The target is the transcriptional repressor NrdR from Paraburkholderia phytofirmans.

Target sequence: MHCPFCRHADTQVVDSRVSEDGATIRRRRRCPACDKRFTTYERVELALPSVVKKDGSRTEFDRRKIVASMQLALRKRPVAADAIDAAVARIEYLLLGSGEREVRSERLGELVMNELRALDTIAYVRFASVYRRFEDVSEFEDVIEEFRRASSPPKPSRKR

Starting minibinder sequence: REALLEYLESVIGLLAAFPELFDFPPPNAKGIYYILKALIEDLGDERVEEIFERYREEFVEEGGEISPEEIEEFIEILKELYEAVKS

Predicted starting complex, target first:
């Protein structure tokens, strides 16, 4: 590591401490050229993948776009903002754990739909009806039936 | 009834934000059509059914994919449905 004062290439670690939460290593360094001391911090750096669209264009992953899309699908639904943030964090965790540098927009849409399905069935249907391509009519009928059950109170019935 | 209004509000919002906020695939009218069909049939309002038939004819019969040029027209017919249901 370069000295920030004289740009000497090789500074020396003279002390290392791990923070109480274990997430940061604090190091005290000394430059052998200018004899000045400074502190560095080491943290894990993870990079979210770029999003690759159907046309091949790329954008940076932006959690704000994901949050906005989920908020629109969850409009007037009883789901707290904390639950949305947690869902996005789970998506980010999954993407970071894959180690891949790219994710297809279709895959990202699937991850969002899976989270919406866990949070609120109506929001899932709203989002899926716009963005999911259904290849089988029976697959679509199942989604519609799920939406009807979530939208209506159970009908009273004495029949068996 | 209120479920239909809330569905339309959310979908209109998603579509209006599509080119600016989302990196997702382009929207498709077929999914929306089948959800609307189910909700409108439960409603039983002939005025709403007439607007819905125009929606099917204009957007669903042609494969359902909504081009960027069509998105504003698509949103407008959904707003027309919304107003008819609300009244």
């Amino acid at each position: 590591m370069h000295c920030p004062f004289c740009r000497h290439a090789d500074t020396q670690v003279v002390d290392s401490r791990v923070s109480e939460d274990g997430a940061t290593i604090r190091r005290r360094r000394r430059c052998p050229a200018c004899d000045k001391r400074f502190t560095t911090y080491e943290r894990v750096e993870l990079a979210l993948p770029s999003v690759v669209k159907k046309d091949g264009s790329r954008t940076e992953f932006d959690r704000r776009k994901i949050v906005a899309s989920m908020q629109l699908a969850l409009r007037k639904r009883p789901v707290a903002a904390d639950a949305i943030d947690a869902a996005v964090a789970r998506i980010e965790y999954l993407l970071l754990g894959s180690g891949e540098r790219e994710v297809r927009s279709e895959r990202l849409g699937e991850l969002v739909m899976n989270e919406l399905r866990a949070l609120d069935t109506i929001a899932y249907v709203r989002f899926a009806s716009v963005y999911r391509r259904f290849e089988d009519v029976s697959e679509f009928e199942d989604v519609i039936e799920e939406f009807r059950r979530a939208s209506s109170p159970p009908k009273p019935s004495r029949k068996r | 009834r209120e479920a239909l209004l809330e569905y339309l509000e959310s979908v209109i919002g998603l579509l209006a934000a599509f080119p600016e906020l989302f990196d997702f695939p382009p929207p498709n009218a077929k999914g929306i059509y089948y959800i609307l069909k189910a909700l409108i049939e439960d409603l039983g309002d002939e005025r709403v059914e007439e607007i819905f038939e125009r929606y099917r004819e204009e957007f669903v019969e042609e494969g359902g994919e909504i081009s960027p040029e069509e998105i504003e027209e698509f949103i407008e017919i959904l707003k027309e449905l919304y107003e008819a249901v609300k009244s």

Every structure and effect reported here comes from a prediction model's view of the interface, not from measurement.

The first variant, F18->P + Y34->L + L39->I, is predicted to weaken binding. Proline gives up the contact that binder F18 makes with target Y131, and binder residue 34 moves from target F140 to F134, while I39 keeps its place against target F147. Losing two aromatic rings from aromatic surroundings may be the cost, but the whole pose shifts, so no single swap can be blamed.

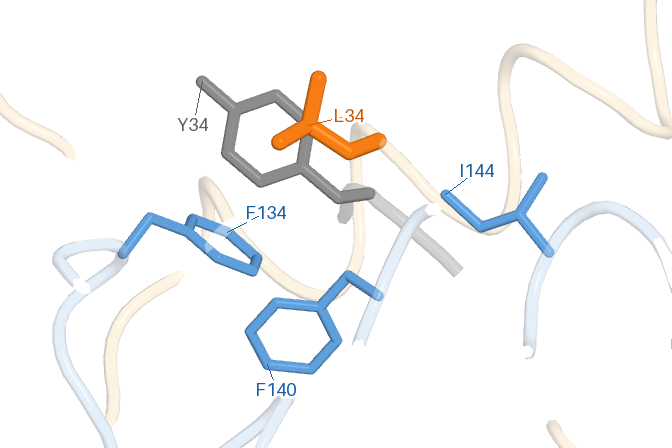
Y34->L near target F134, F140 and I144, with the old side chain gray, the new one orange and target residues blue. Only one of the repeated predictions is pictured each time, with dashes for its possible hydrogen bonds; the text follows the consensus of the predictions, so the two can differ.

Y7->N + L14->M + I32->F also ranks below the starting design. In the binder's first helix, N7 hydrogen-bonds to target R126 in place of tyrosine's bond to S129, and M14 trades target S69 for A73 and R126. Binder F32 keeps the partners isoleucine has. Nearby, the salt bridges from binder E6 and E9 to target R126 and R75 disappear, which could outweigh the new contacts.

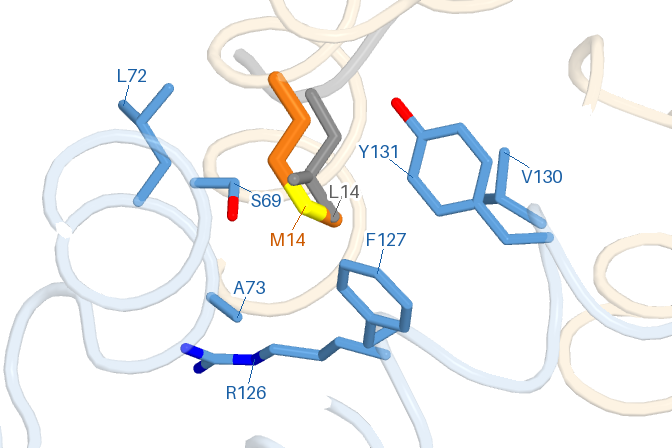
L14->M among target S69, L72, A73, R126 and F127.

F18->N + D23->L gives a better predicted binder and becomes the incumbent. Binder N18 hydrogen-bonds to target Y131, where phenylalanine only rests against it. In the loop after the first helix, binder residue 23 gives up a hydrogen bond to target T59 and a salt bridge with K65, and lies against V51, K65 and L108. Leucine plausibly suits that partly hydrophobic surface, though either swap could be responsible.

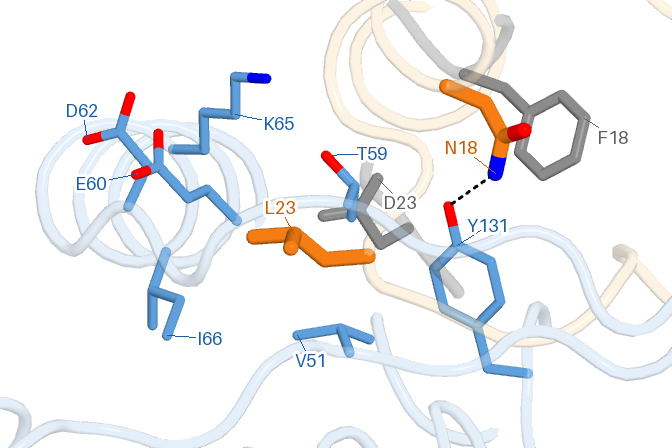
D23->L and F18->N with target V51, T59, K65 and Y131.

N18->Y + L23->Q + F24->L is less likely to bind than the new incumbent, by the model. Binder Y18 stays against target Y131, and Q23 keeps leucine's partners while adding a hydrogen bond to the backbone of target E60. The conspicuous loss is at binder position 24. Phenylalanine spans a pocket lined by target S69, L108, G109, V112, F127 and Y131, whereas leucine reaches only the last two.

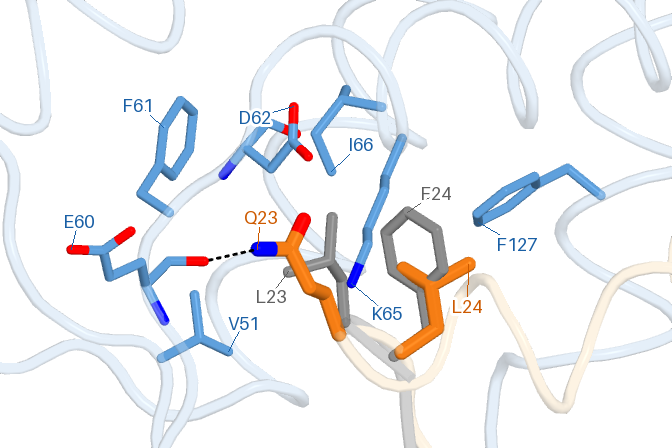
L23->Q and F24->L with target V51, E60, K65 and F127.

P19->D + F24->V + P27->Y is expected to hurt. Binder V24 sits outside the pocket, against target K53, and the hydrogen bond from binder N18 to target Y131 goes too. In return, the new aspartate only grazes target K53 and K65, and the new tyrosine leans on target V130. That seems too little to pay for removing the ring.

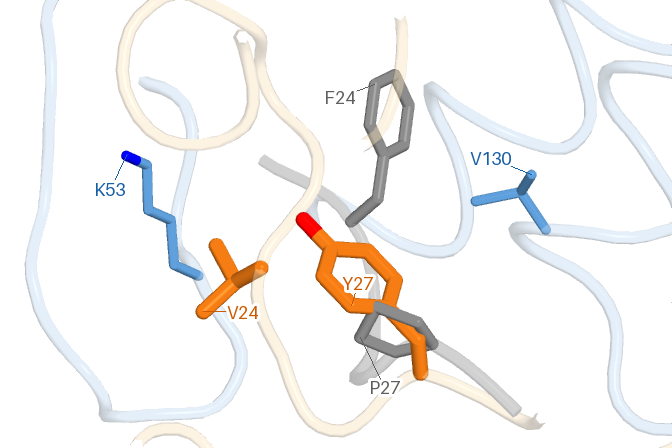
F24->V and P27->Y near target K53 and V130, with the old binder overlaid on the new pose.

With F22->Q + L23->Q, predicted binding is essentially unchanged, and the incumbent stays. Binder F22 lies against target K53 and T59 and bonds to K53 through its backbone, while glutamine hardly reaches either. Binder Q23 loses target L108 but bonds to the backbone of target E60. The losses and gains may cancel, and these two loop positions appear to tolerate polar side chains.

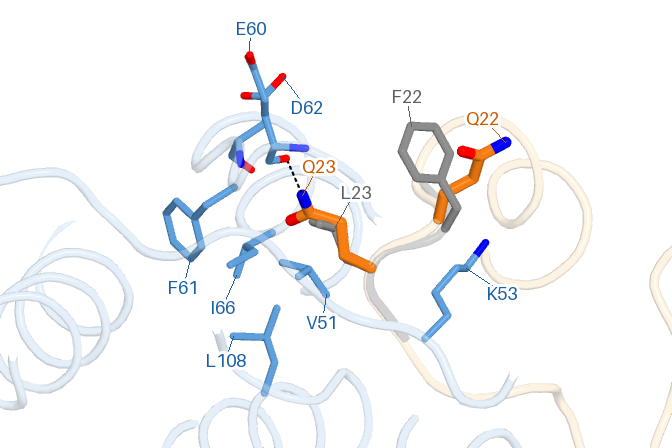
L23->Q and F22->Q beside target V51, K53, E60 and L108.

S10->E + F24->H + N28->W ranks far lower. The model cannot place this binder reliably, so only the old contacts can be read. Binder S10 bonds to the backbone of target L72 and sits against R126, binder F24 fills its pocket, and binder N28 pairs backbone to backbone with target V130. Extra bulk at two close approaches and a more polar ring in the pocket could each be disruptive.

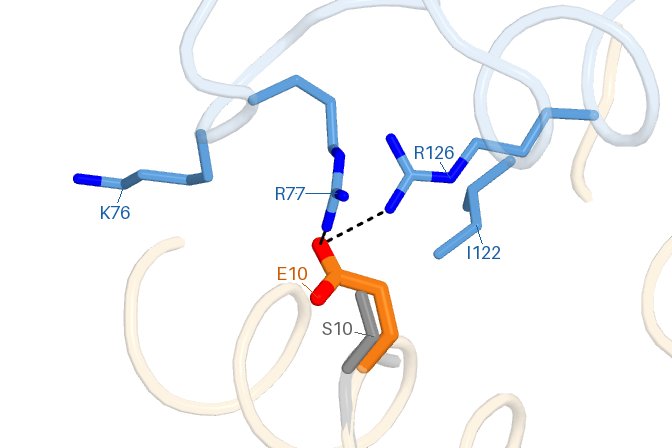
S10->E near target K76, R77, I122 and R126, with the old binder overlaid on the new pose.

F24->L by itself is predicted to weaken binding. Leucine keeps target F127 and Y131 but loses S69, L108, G109 and V112. Binder L14 also comes away from target F127, and binder N18 loses its hydrogen bond. Here the cost belongs to one swap, and the likely reason is that leucine, although hydrophobic, fills less of the pocket than a broad phenyl ring.

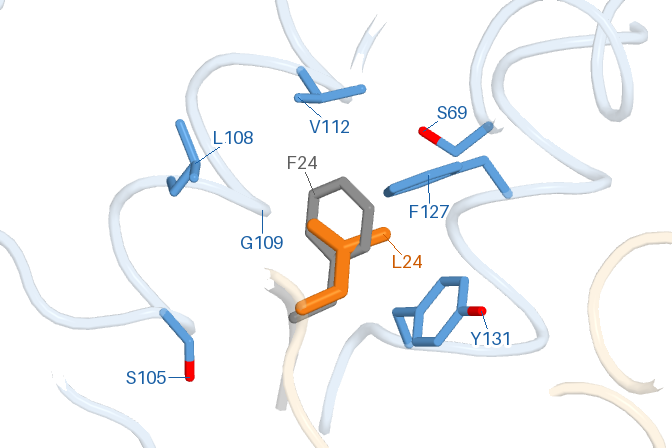
F24->L among target S69, L108, G109, V112, F127 and Y131.

N18->F + L23->D + Y34->F is a poorer predicted binder. The first two swaps restore the starting residues, so binder D23 regains its bonds to target T59 and K65 but leaves L108, and F18 cannot hydrogen-bond to target Y131. Binder F34 adds target D136 and I144 to its neighbours. Neither that wider contact nor the recovered salt bridge is enough, a reminder that a charge pair need not be a net gain.

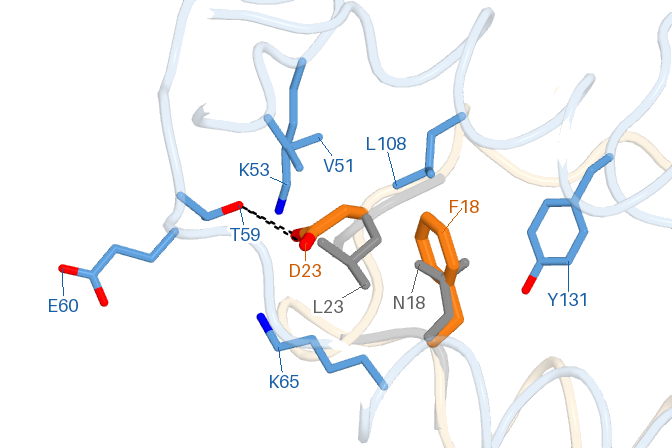
L23->D and N18->F with target V51, T59, K65, L108 and Y131.

F24->S + I32->Y + I35->V is far less likely to bind, by the model. Serine abandons the pocket for target K53 and the backbone of K54. In the binder's second helix, Y32 lacks the backbone hydrogen bond that I32 makes with target S129, and the shorter V35 no longer reaches target I144. Loosening the loop and the helix together may explain the size of the drop.

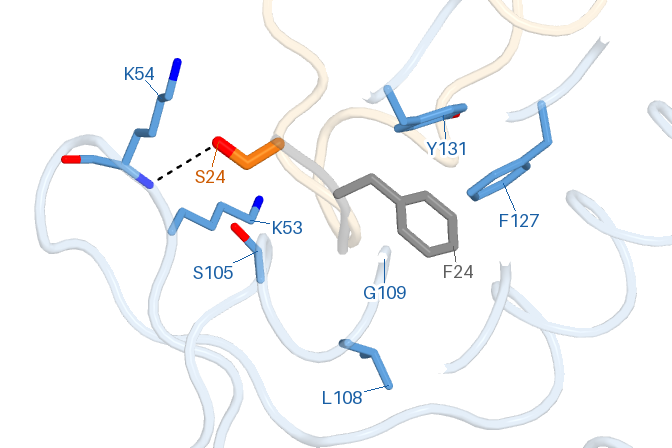
F24->S with target K53, K54, L108, F127 and Y131.

L21->Y + L23->D + G64->E ranks about level with the incumbent and is not kept. Binder L21 touches only target K65, while tyrosine also covers V51, D62 and L108 and bonds to the backbone of E60 and D62. Binder D23 is left skimming target K53 and K54, and binder E64 finds no lasting partner. Tyrosine seems to take over the patch that residue 23 vacates, for little net change.

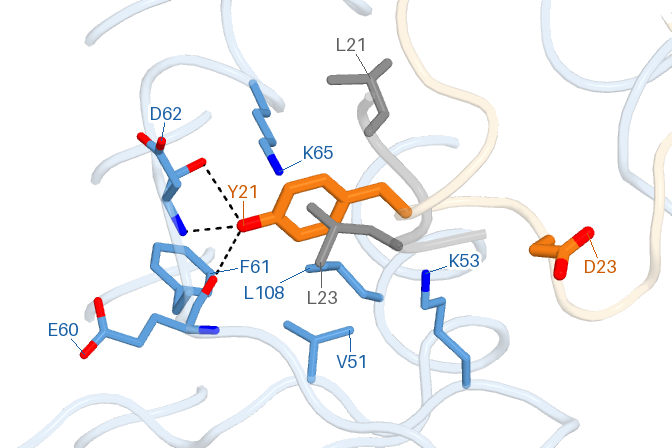
L21->Y and L23->D near target V51, E60, D62, K65 and L108, with the old binder overlaid on the new pose.

L21->N alone is predicted to strengthen binding, and it joins N18 and L23 in the incumbent. Binder residue 21 stops leaning on target K65 and bonds through its own backbone to target K53, which binder F22 no longer touches. These contacts do not really explain the gain. One possibility is that a small polar residue at the end of the helix helps the following loop settle.

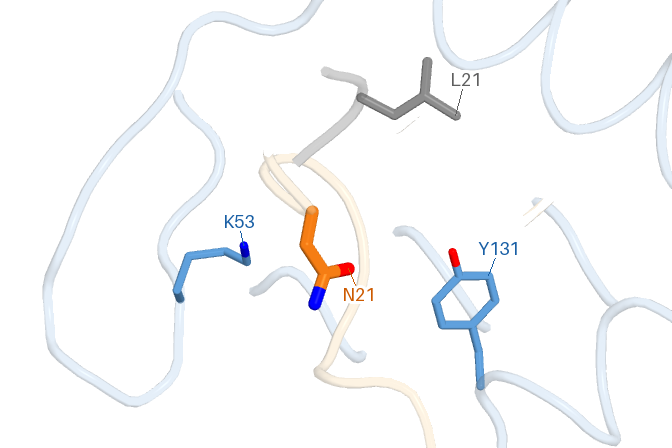
L21->N near target K53 and Y131, with the old binder overlaid on the new pose.

L23->Q makes no appreciable difference to the prediction, so leucine stays. Leucine rests on target V51, K65, I66 and L108. Glutamine keeps only K65 among these, but hydrogen-bonds to the backbone of target E60 and D62. The site offers both hydrophobic side chains and free backbone groups, and using either appears about equally good.

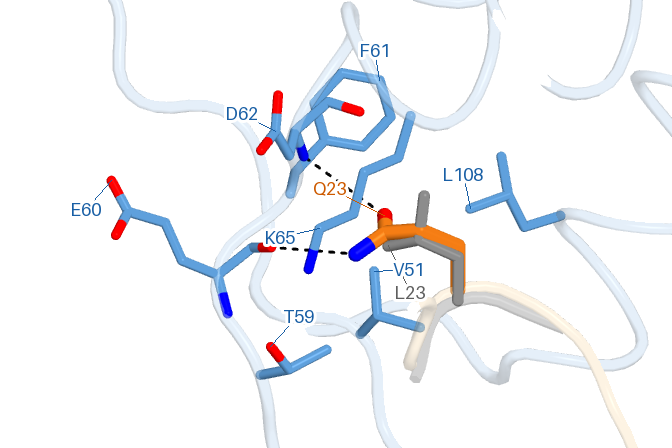
L23->Q among target V51, E60, D62, K65 and L108.

F22->Y + L23->Q + Y34->F is expected neither to help nor to hurt, and the incumbent stands. Binder residue 22 moves from target T59 to hydrogen bonds with K53 and Y131, and Q23 bonds to the backbone of target D62. Binder F34 keeps target F140 and exchanges I144 for V137. The gains may be offset by the loss of two links, binder N21 to target K53 and binder E65 to target K54.

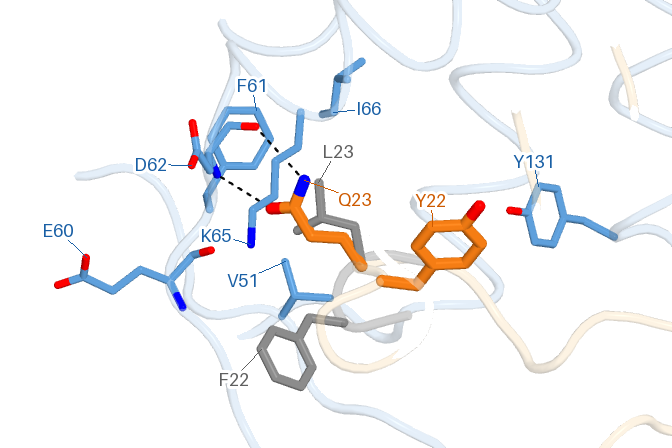
L23->Q and F22->Y with target V51, D62, K65 and Y131.

F24->L + I35->M + F52->L comes out about even in predicted binding and is set aside. Within the pocket, leucine again reaches only target F127 and Y131, though its backbone now bonds to target K53. Binder M35 adds target F140 to V125, I144 and F147, while binder position 52 has no stable contact before or after. The new interactions may make up for the poorer filling, or the ring may matter less in this background.

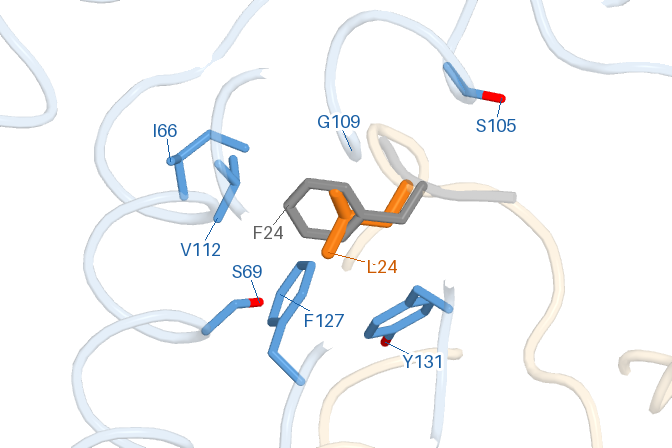
F24->L beside target I66, S69, G109, V112, F127 and Y131.

N18->Y + F22->Q + L23->Q ranks higher, and all three swaps enter the incumbent. Binder N18 by now only brushes target S69 and Y131, whereas tyrosine lays its ring on Y131 and hydrogen-bonds to target K53. Binder Q22 leaves target T59 to bond to K53 as well, and Q23 bonds to the backbone of target E60 and D62. The glutamine pair is neutral in an earlier background, which hints at a role for Y18, but no variant isolates it.

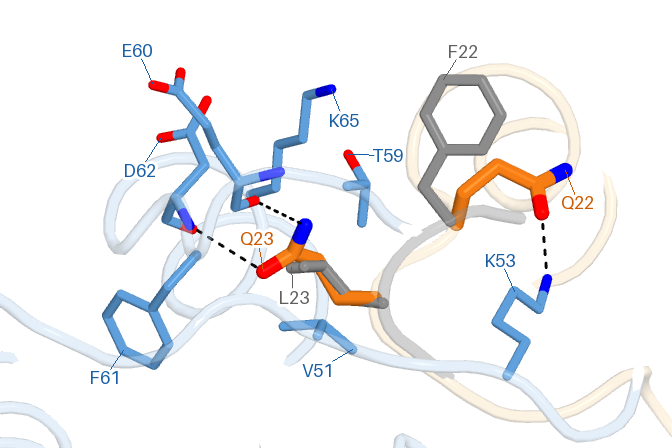
L23->Q and F22->Q with target K53, T59, E60, D62 and K65.

F24->L + V60->L is about as likely to bind as the incumbent, by the model, and is not carried forward. The pocket contacts shrink to target F127 and Y131 once more, and binder position 60 makes no lasting contact with either side chain. Binder Q22 settles against target K53 and Q23 against target V51 and F61, so the remodelled loop may compensate for the smaller residue.

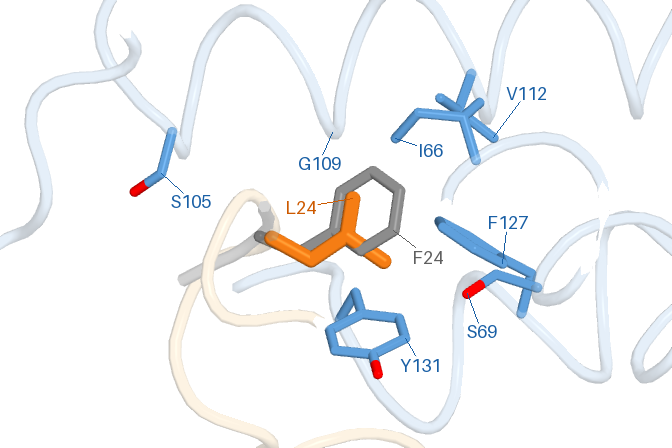
F24->L with target I66, S69, V112, F127 and Y131.

Y7->L + G31->Y is expected to hurt. Binder L7 keeps target R126 and F147 but loses S129, having no hydroxyl for the hydrogen bond. Binder Y31 lies against target R133, F134 and F140, where glycine scarcely makes contact. Further off, binder Y18 loses its bond to target K53, and Q23 its bond to target E60. The added packing apparently fails to repay those polar losses.

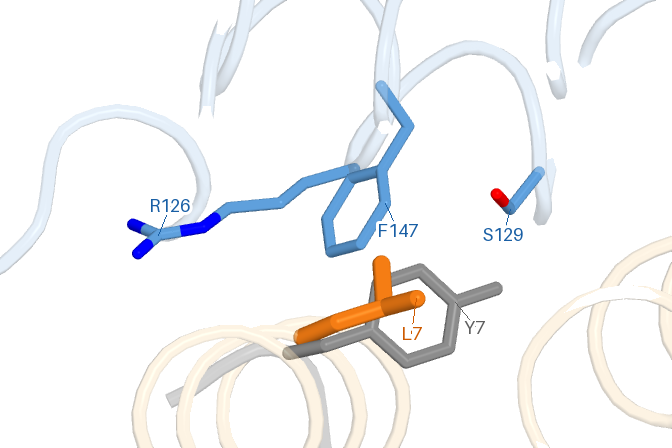
Y7->L beside target R126, S129 and F147.

The best design overall carries F18->Y + L21->N + F22->Q + D23->Q relative to the start. It is a far better predicted binder, and the model is confident in its interface.

Final sequence: REALLEYLESVIGLLAAYPENQQFPPPNAKGIYYILKALIEDLGDERVEEIFERYREEFVEEGGEISPEEIEEFIEILKELYEAVKS

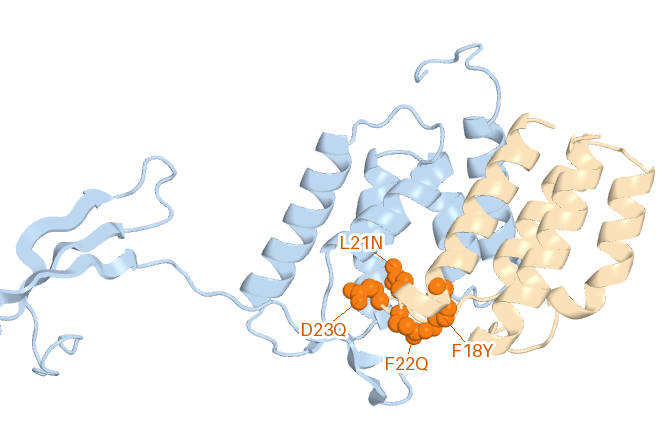
The whole final complex, with the target pale blue, the binder pale orange and the side chains that differ from the start as orange spheres.

For this target, the predictions favor phenylalanine at binder position 24, filling the pocket formed by target I66, S69, L108, G109, V112, F127 and Y131. Leucine at best breaks even, and every variant with valine, histidine or serine there ranks lower, though each carries other swaps too.

Just ahead of that anchor, they favor neutral side chains that can hydrogen-bond. Binder Y18 serves both target Y131 and K53, and Q22 also bonds to K53. Binder N21, the only swap to improve the prediction alone, ends up bonded to target S69 and the backbone of K65. Binder position 23 takes glutamine or leucine about equally, while aspartate shows no advantage.

Along the helices, the predictions favor keeping the starting chemistry. Acidic binder E6, E9 and D42 meet target R126, R75, K76 and R148, and the hydroxyl-bearing Y7 and S10 bond to target S129 and L72. Binder L14, Y34, I35 and L39 cover hydrophobic target residues including L72, F127, F140, I144 and F147, while the backbones of binder N28 and I32 pair with target V130 and S129. Avoid combinations that empty the pocket, add bulk at those close backbone approaches, or buy new packing at the expense of several existing polar bonds.